# Nanobody swaps against an Actinomycetes peptidase M41 domain

The target was a peptidase M41 domain-containing protein from Actinomycetes.

Target sequence: MTDRIRACAEHEAGHAVVARALGYHVHTIHVGQDGSGYTAWDYSRAPHDHRAAITAAGDVAARTLGTTPYLDLACDDLARFEADHGLEALWSANRLAERLLTLHKTAVFRLASRLTEHRTLTFP

Starting nanobody, numbered sequentially along the chain: QVQLQESGGGLVQAGGSLRLSCAASGSISSDSSIGWYRQAPGKQRELVAVISGGIATYADSVKGRFTISRDNAKNTVYLQMDSLRPEDTAVYYCNAYDIDNFDVSYWGQGTQVTVSS

Structure prediction before any mutation:
């Protein structure tokens, strides 16, 4: 049985953890009742390869944490990735995201649990 | 409370080298993301290099010239800066982000690096 809220929380936690591991401040993480969400971080100040890895990190986290994948959520990130970076960047972005998410897997899980409970987290 | 203290800055001729150190006083998780940032006069602070659990990444402008490393036993992060250029002149800041506790981050007070031509 798929928990849409939990799957979105894992996805958004992936974005947030990779952004923070690459040295960017994360301002807000949100998960909606409909399984929508966002992670707000300093996107405009990041070089292309960091932006690509952070964009890819949502889908990578969802796969890494092992809950049932939510396919519609994964497709949304792929289309955004292609529009922003082109598909040729996908392999290197996934590799960097996977390395960082594997290193910080416990942090992703803990953050996802906080998001499932609170839906919105802000960091000053 | 954790404090970060940078050292190793100074005046150096173009083409020269410096090694910056960031020493932490207090307990910082070995998995924390620790990085170097710089700010030149009239410019915004920019990321230079970051290390998280042995994975190092760099700004494009310093790739191949700068190397970040971490000594967990000494609770210290280093930035080896080689082939220095006048445009590397800036105040260099150390920062630590706790990955397990997103509410926790620390900034050092900075160390001046000046590269003369």
């Amino acid at each position: 049985m798929t928990d849409r809220i939990r799957a979105c929380a894992e996805h958004e936690a992936g974005h947030a953890v990779v952004a923070r591991a690459l040295g960017y401040h994360v301002h807000t993480i949100h998960v909606g009742q409909d399984g929508s969400g966002y992670t707000a971080w300093d996107y405009s100040r990041a070089p292309h390869d960091h932006r690509a890895a952070i964009t890819a990190a949502g889908d990578v986290a969802a796969r890494t944490l092992g809950t049932t994948p939510y396919l519609d959520l994964a497709c949304d990130d792929l289309a955004r990735f292609e529009a922003d970076h082109g598909l040729e960047a996908l392999w290197s972005a996934n590799r960097l995201a996977e390395r960082l998410l594997t290193l910080h897997k416990t942090a992703v899980f803990r953050l996802a649990s906080r998001l499932t409970e609170h839906r919105t987290l802000t960091f000053p | 409370q954790v404090q970060l203290q940078e050292s190793g800055g100074g005046l150096v001729q173009a083409g020269g080298s410096l090694r910056l150190s960031c020493a932490a006083s207090g307990s910082i998780s070995s998995d924390s993301s620790i990085g170097w940032y710089r700010q030149a006069p009239g410019k915004q602070r920019e990321l230079v290099a970051v290390i998280s659990g042995g994975i190092a990444t760099y700004a494009d402008s310093v790739k191949g010239r700068f190397t970040i490393s971490r000594d967990n036993a000494k609770n210290t992060v280093y930035l080896q800066m080689d082939s220095l250029r006048p445009e590397d002149t800036a105040v260099y800041y150390c920062n630590a982000y706790d990955i397990d506790n997103f509410d926790v981050s620390y900034w050092g007070q900075g160390t001046q690096v000046t590269v003369s031509s």

All structures and outcomes here were computed, and none was confirmed by experiment.

## Step 1: S52T

Swapping the binder's S52 in CDR2 for threonine left the prediction about level, so the baseline stood. Threonine kept serine's hydroxyl and its hydrogen bond to the target's H104. Backbone hydrogen bonds from binder D98 and V104 to target R20 disappeared without evident cost.

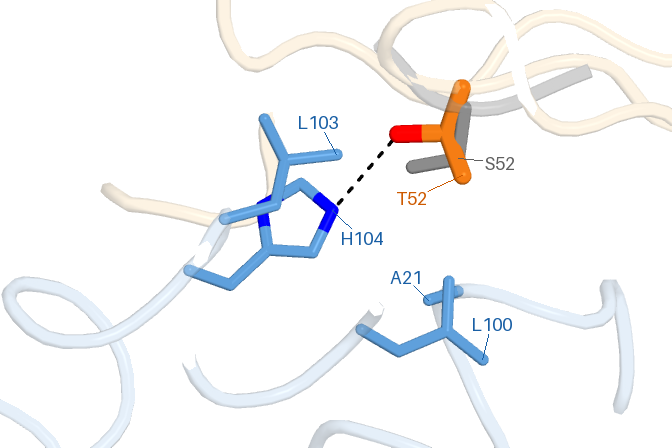
S52T near A21, L100, L103 and H104, with the old side chain gray, the new one orange and target residues blue. Here and below, any dashes link polar atoms that lie close in one sampled model; only those that persist from model to model count as bonds in the text.

## Step 2: G53I

G53I, also in CDR2, came out behind in the prediction and was dropped. Glycine had only grazed the target's L103, whereas isoleucine rested against it, as did binder I55. The framework's Q44 lost its hydrogen bond to target R45. The added packing did not explain the result; the loop may need glycine's backbone freedom.

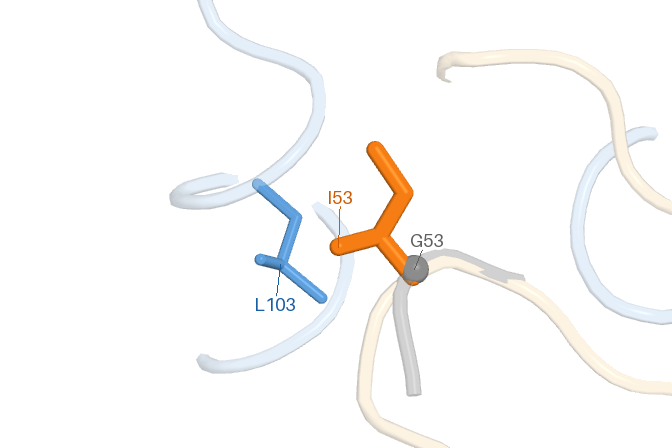
G53I beside the target's L103.

## Step 3: D103E

The calculation favored D103E in CDR3, which became the baseline. Both acids formed a salt bridge with the target's R114 and lay against its F123. Since the partners were unchanged, glutamate's extra methylene may simply have let the charges meet more comfortably.

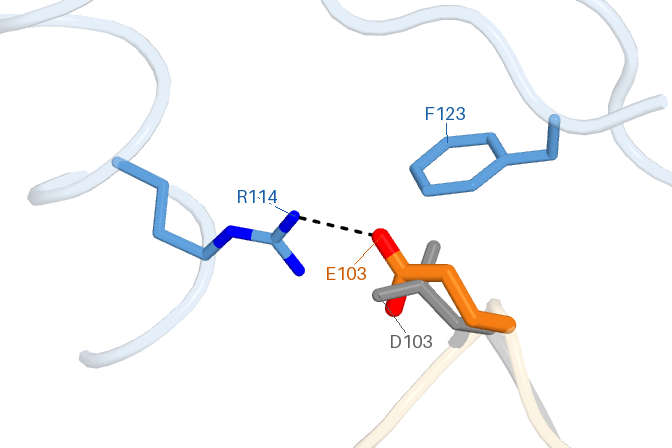
D103E with target residues R114 and F123.

## Step 4: S52V

Valine at binder position 52 was disfavored by the calculation and discarded. It touched the target's A21 but could not hydrogen-bond to H104. Threonine has nearly the same shape and had been tolerated, which pointed to the missing hydroxyl as the cause.

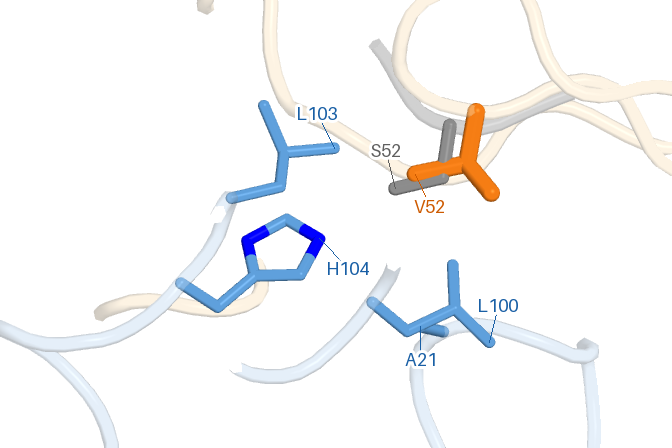
S52V among target residues A21, L100, L103 and H104.

## Step 5: S52F

S52F fell far behind the baseline in the prediction. The ring contacted the target's A21, L100 and H104, but the hydrogen bond to H104 was gone, as was the backbone bond from binder D98 to target R20. Bulk probably compounded the loss of the hydroxyl, and serine stayed.

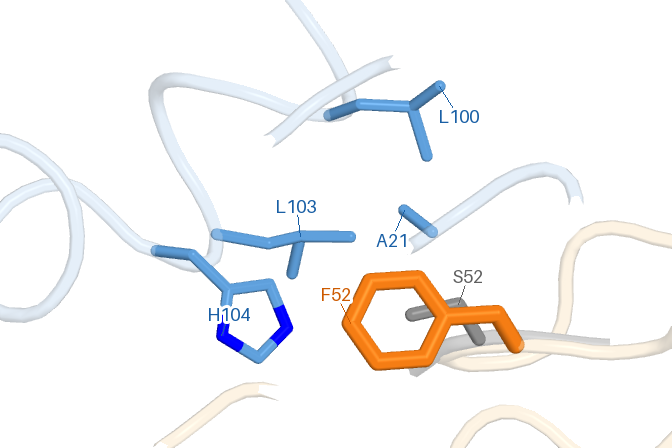
S52F with the target's A21, L100, L103 and H104.

## Step 6: I55F

The calculation strongly disfavored I55F in CDR2, so isoleucine remained. It had nestled against R99 and L100 on a target helix, and phenylalanine reached both of these plus L96. The contacts offered no clear explanation, though a flat, rigid ring may fit this surface less well than a branched aliphatic chain.

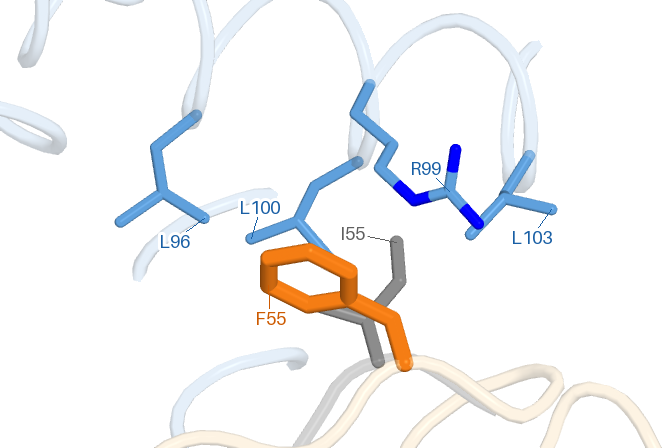
I55F near target residues L96, R99, L100 and L103.

## Step 7: S29P

S29P in CDR1 made no real difference to the prediction and was not kept. Neither serine nor proline made lasting contact with the target. The hydrogen bond between binder Q44 and target R45 vanished again, this time with no penalty, suggesting that it mattered little.

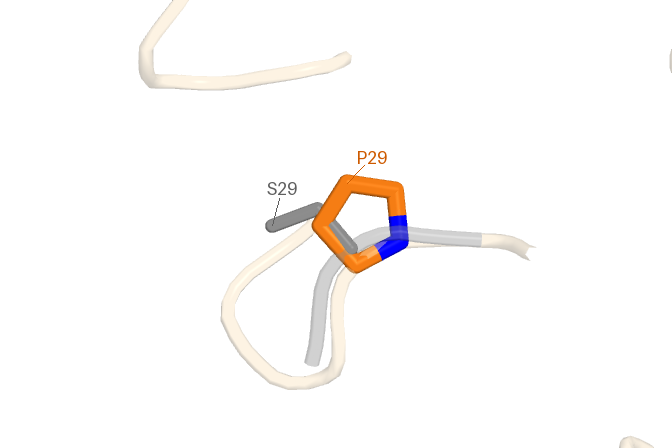
S29P, with no target residue close enough to be drawn.

## Step 8: F102Y

With F102Y in CDR3, the design came out behind in the prediction and was set aside. Phenylalanine had occupied a largely hydrophobic pocket formed by the target's A16, V17, R20, V26, L111 and F123, with its backbone hydrogen-bonded to R20. Tyrosine retained only the packing against R20 and F123, and the neighboring binder E103 lost its hold on R114 and F123. New contacts from binder T57, Y97 and I99 did not compensate. The added hydroxyl was probably too large or too polar for the pocket.

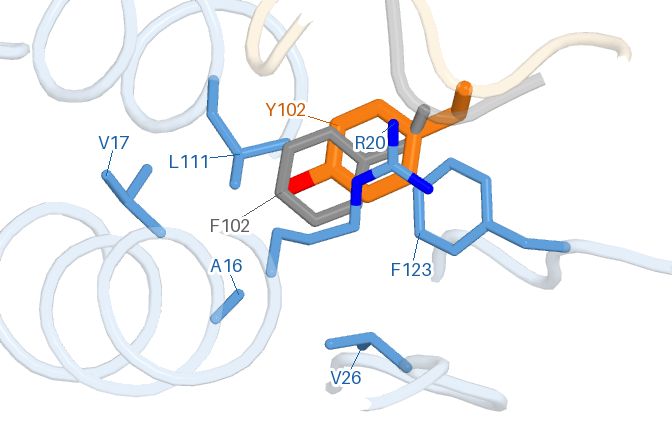
F102Y with the target's A16, V17, R20, V26, L111 and F123.

## Step 9: I55K

I55K was heavily disfavored by the calculation and went no further. The model could not place this variant reliably on the target, so its contacts were unknown. Plausibly, lysine gave up isoleucine's snug fit against target L100 while bringing a positive charge close to R99.

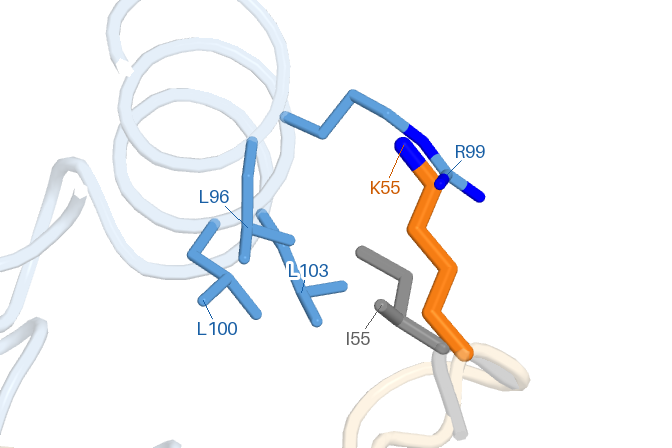
I55K laid onto the earlier design's pose, near target residues L96, R99, L100 and L103.

## Step 10: Y97K

Y97K in CDR3 came out ahead in the prediction and joined D103E in the baseline. Lysine lay against the target's R20 and G23, just as tyrosine had, and formed no new salt bridge. The contacts left the gain unexplained, although a slimmer, more flexible chain might sit more easily where this target helix ends in a loop.

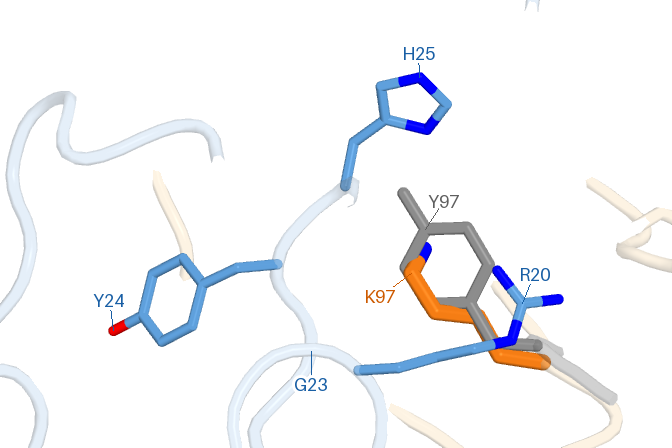
Y97K near the target's R20, G23, Y24 and H25.

## Step 11: F102E

The prediction put F102E far behind the new baseline, and it was rejected. Glutamate formed a salt bridge with the target's R114 and still touched R20 and F123, but abandoned A16, V17, V26 and L111. Binder K97 and V104 also lost their contacts with R20, and E103 left F123. An ion pair was apparently a poor exchange for a filled hydrophobic pocket.

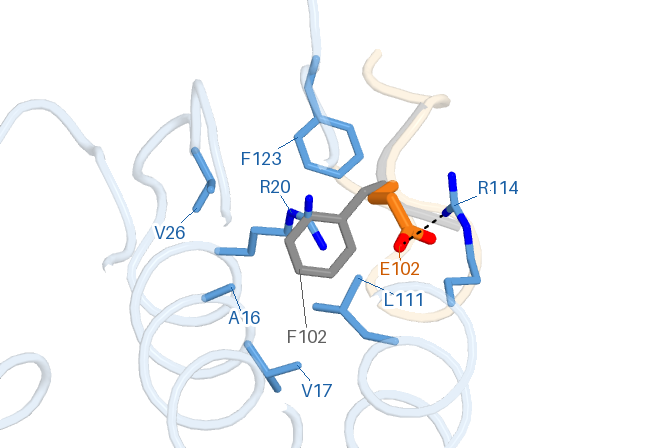
F102E with target residues A16, V17, R20, V26, L111, R114 and F123.

## Step 12: V104I

V104I in CDR3 was neither favored nor disfavored, and valine stayed. Both residues hydrogen-bonded to the target's R20 through their backbone, an interaction that a slightly larger side chain would not be expected to change.

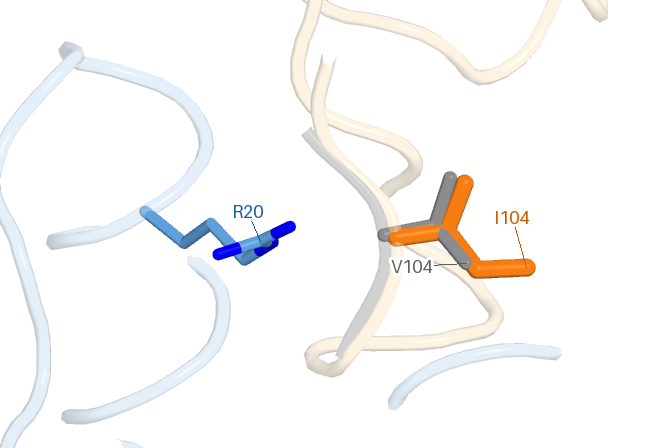
V104I beside the target's R20.

## Step 13: D100E

Lengthening the binder's D100 in CDR3 to glutamate produced roughly a tie, leaving the baseline unchanged. Aspartate had hydrogen-bonded to the backbone of target A107, while glutamate leaned on T106 and A107 instead. Binder D31 gained a backbone hydrogen bond to target H104. These gains and losses may have cancelled.

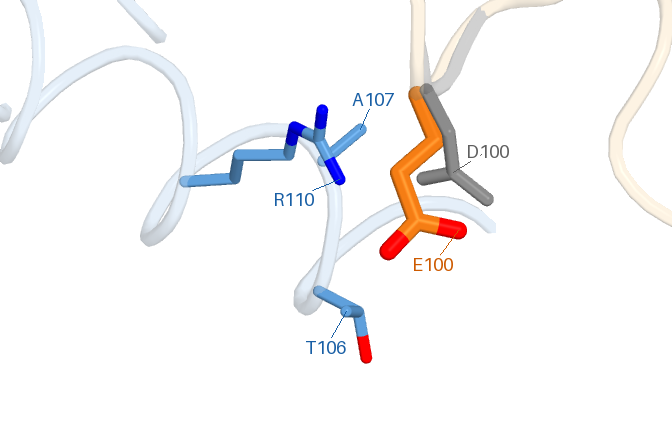
D100E near target residues T106, A107 and R110.

## Step 14: F102L

The calculation disfavored F102L, so phenylalanine was retained. Leucine preserved the backbone bond to target R20 and the packing against R20, V26 and F123, but fell short of A16, V17 and L111. Binder D100 traded its bond to A107 for a salt bridge with target R110. Hydrophobicity alone seemed insufficient: like tyrosine and glutamate, leucine left part of the pocket untouched.

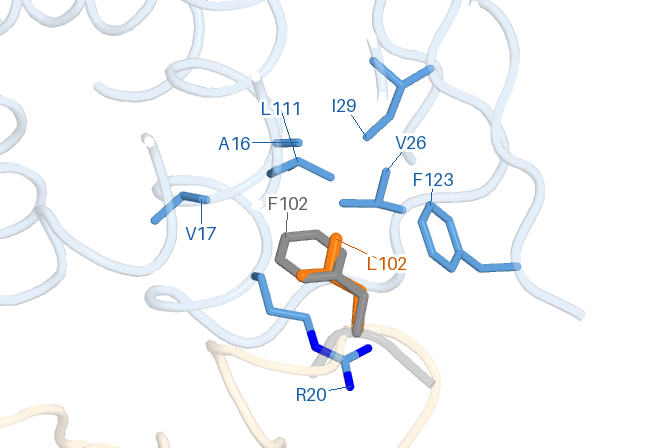
F102L with the target's A16, V17, R20, V26, I29, L111 and F123.

## Step 15: D98L

D98L in CDR3 finished about even with the baseline and was not carried forward. The backbone hydrogen bond to target R20 survived the change from an acid to a hydrophobic residue, suggesting that this side chain contributed little. Binder D100 lost its bond to target A107 with no apparent penalty.

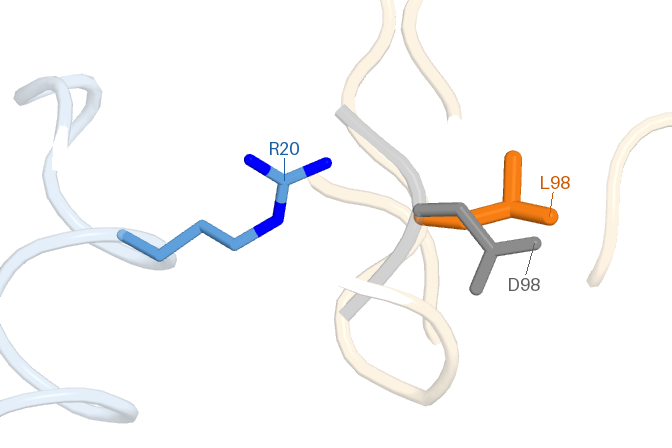
D98L beside the target's R20.

## Step 16: S33R

S33R in CDR1 came out far behind in the prediction and was dropped. Serine had sat against the target's A21 and hydrogen-bonded to its backbone; arginine kept the contact but lost the bond. Binder D100 again switched from target A107 to R110. Arginine was probably too long for a close approach that suited a small hydroxyl.

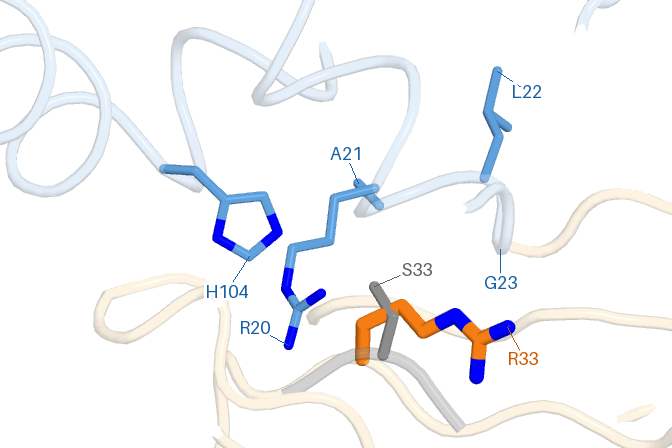
S33R near target residues R20, A21, L22, G23 and H104.

## What the predictions favor against this target

The best design carried D103E and Y97K. It came out far ahead of the starting nanobody in the prediction, with a confidently modelled interface.

Final sequence: QVQLQESGGGLVQAGGSLRLSCAASGSISSDSSIGWYRQAPGKQRELVAVISGGIATYADSVKGRFTISRDNAKNTVYLQMDSLRPEDTAVYYCNAKDIDNFEVSYWGQGTQVTVSS

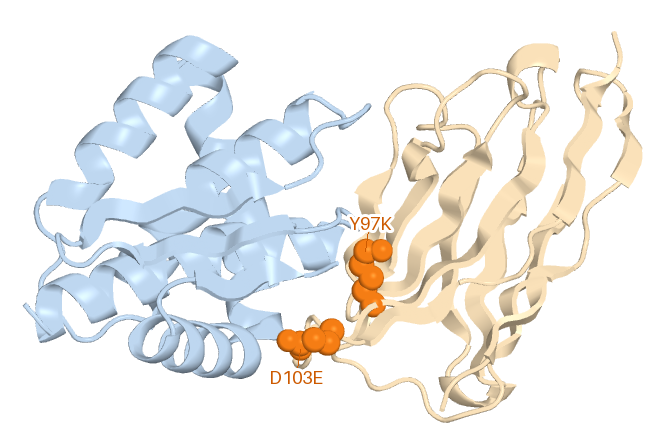
The whole final complex, with the target pale blue, the binder pale orange and the side chains that differ from the start as orange spheres.

The predictions favor phenylalanine at binder position 102, filling the pocket around target A16, V17, V26, L111 and F123. Next to it, they prefer glutamate to aspartate at 103, paired with target R114, and lysine to tyrosine at 97, against target R20 and G23. Binder positions 98 and 104 hold R20 through their backbones and tolerated the swaps tried.

In CDR1 and CDR2, the calculation favors small hydroxyl residues: serine at 33 for the backbone of target A21, and serine or threonine at 52 for target H104. It also favors glycine at 53 and isoleucine at 55, the latter against target R99 and L100. Binder Y37, L47, V50, T57 and I99 completed the modelled interface but were never varied.

The predictions argue against replacing F102, removing the hydroxyl at 52, adding bulk at 33 or 53, and placing a ring or a positive charge at 55. Extra contacts alone were a poor guide, since several swaps touched more of the target and still came out behind.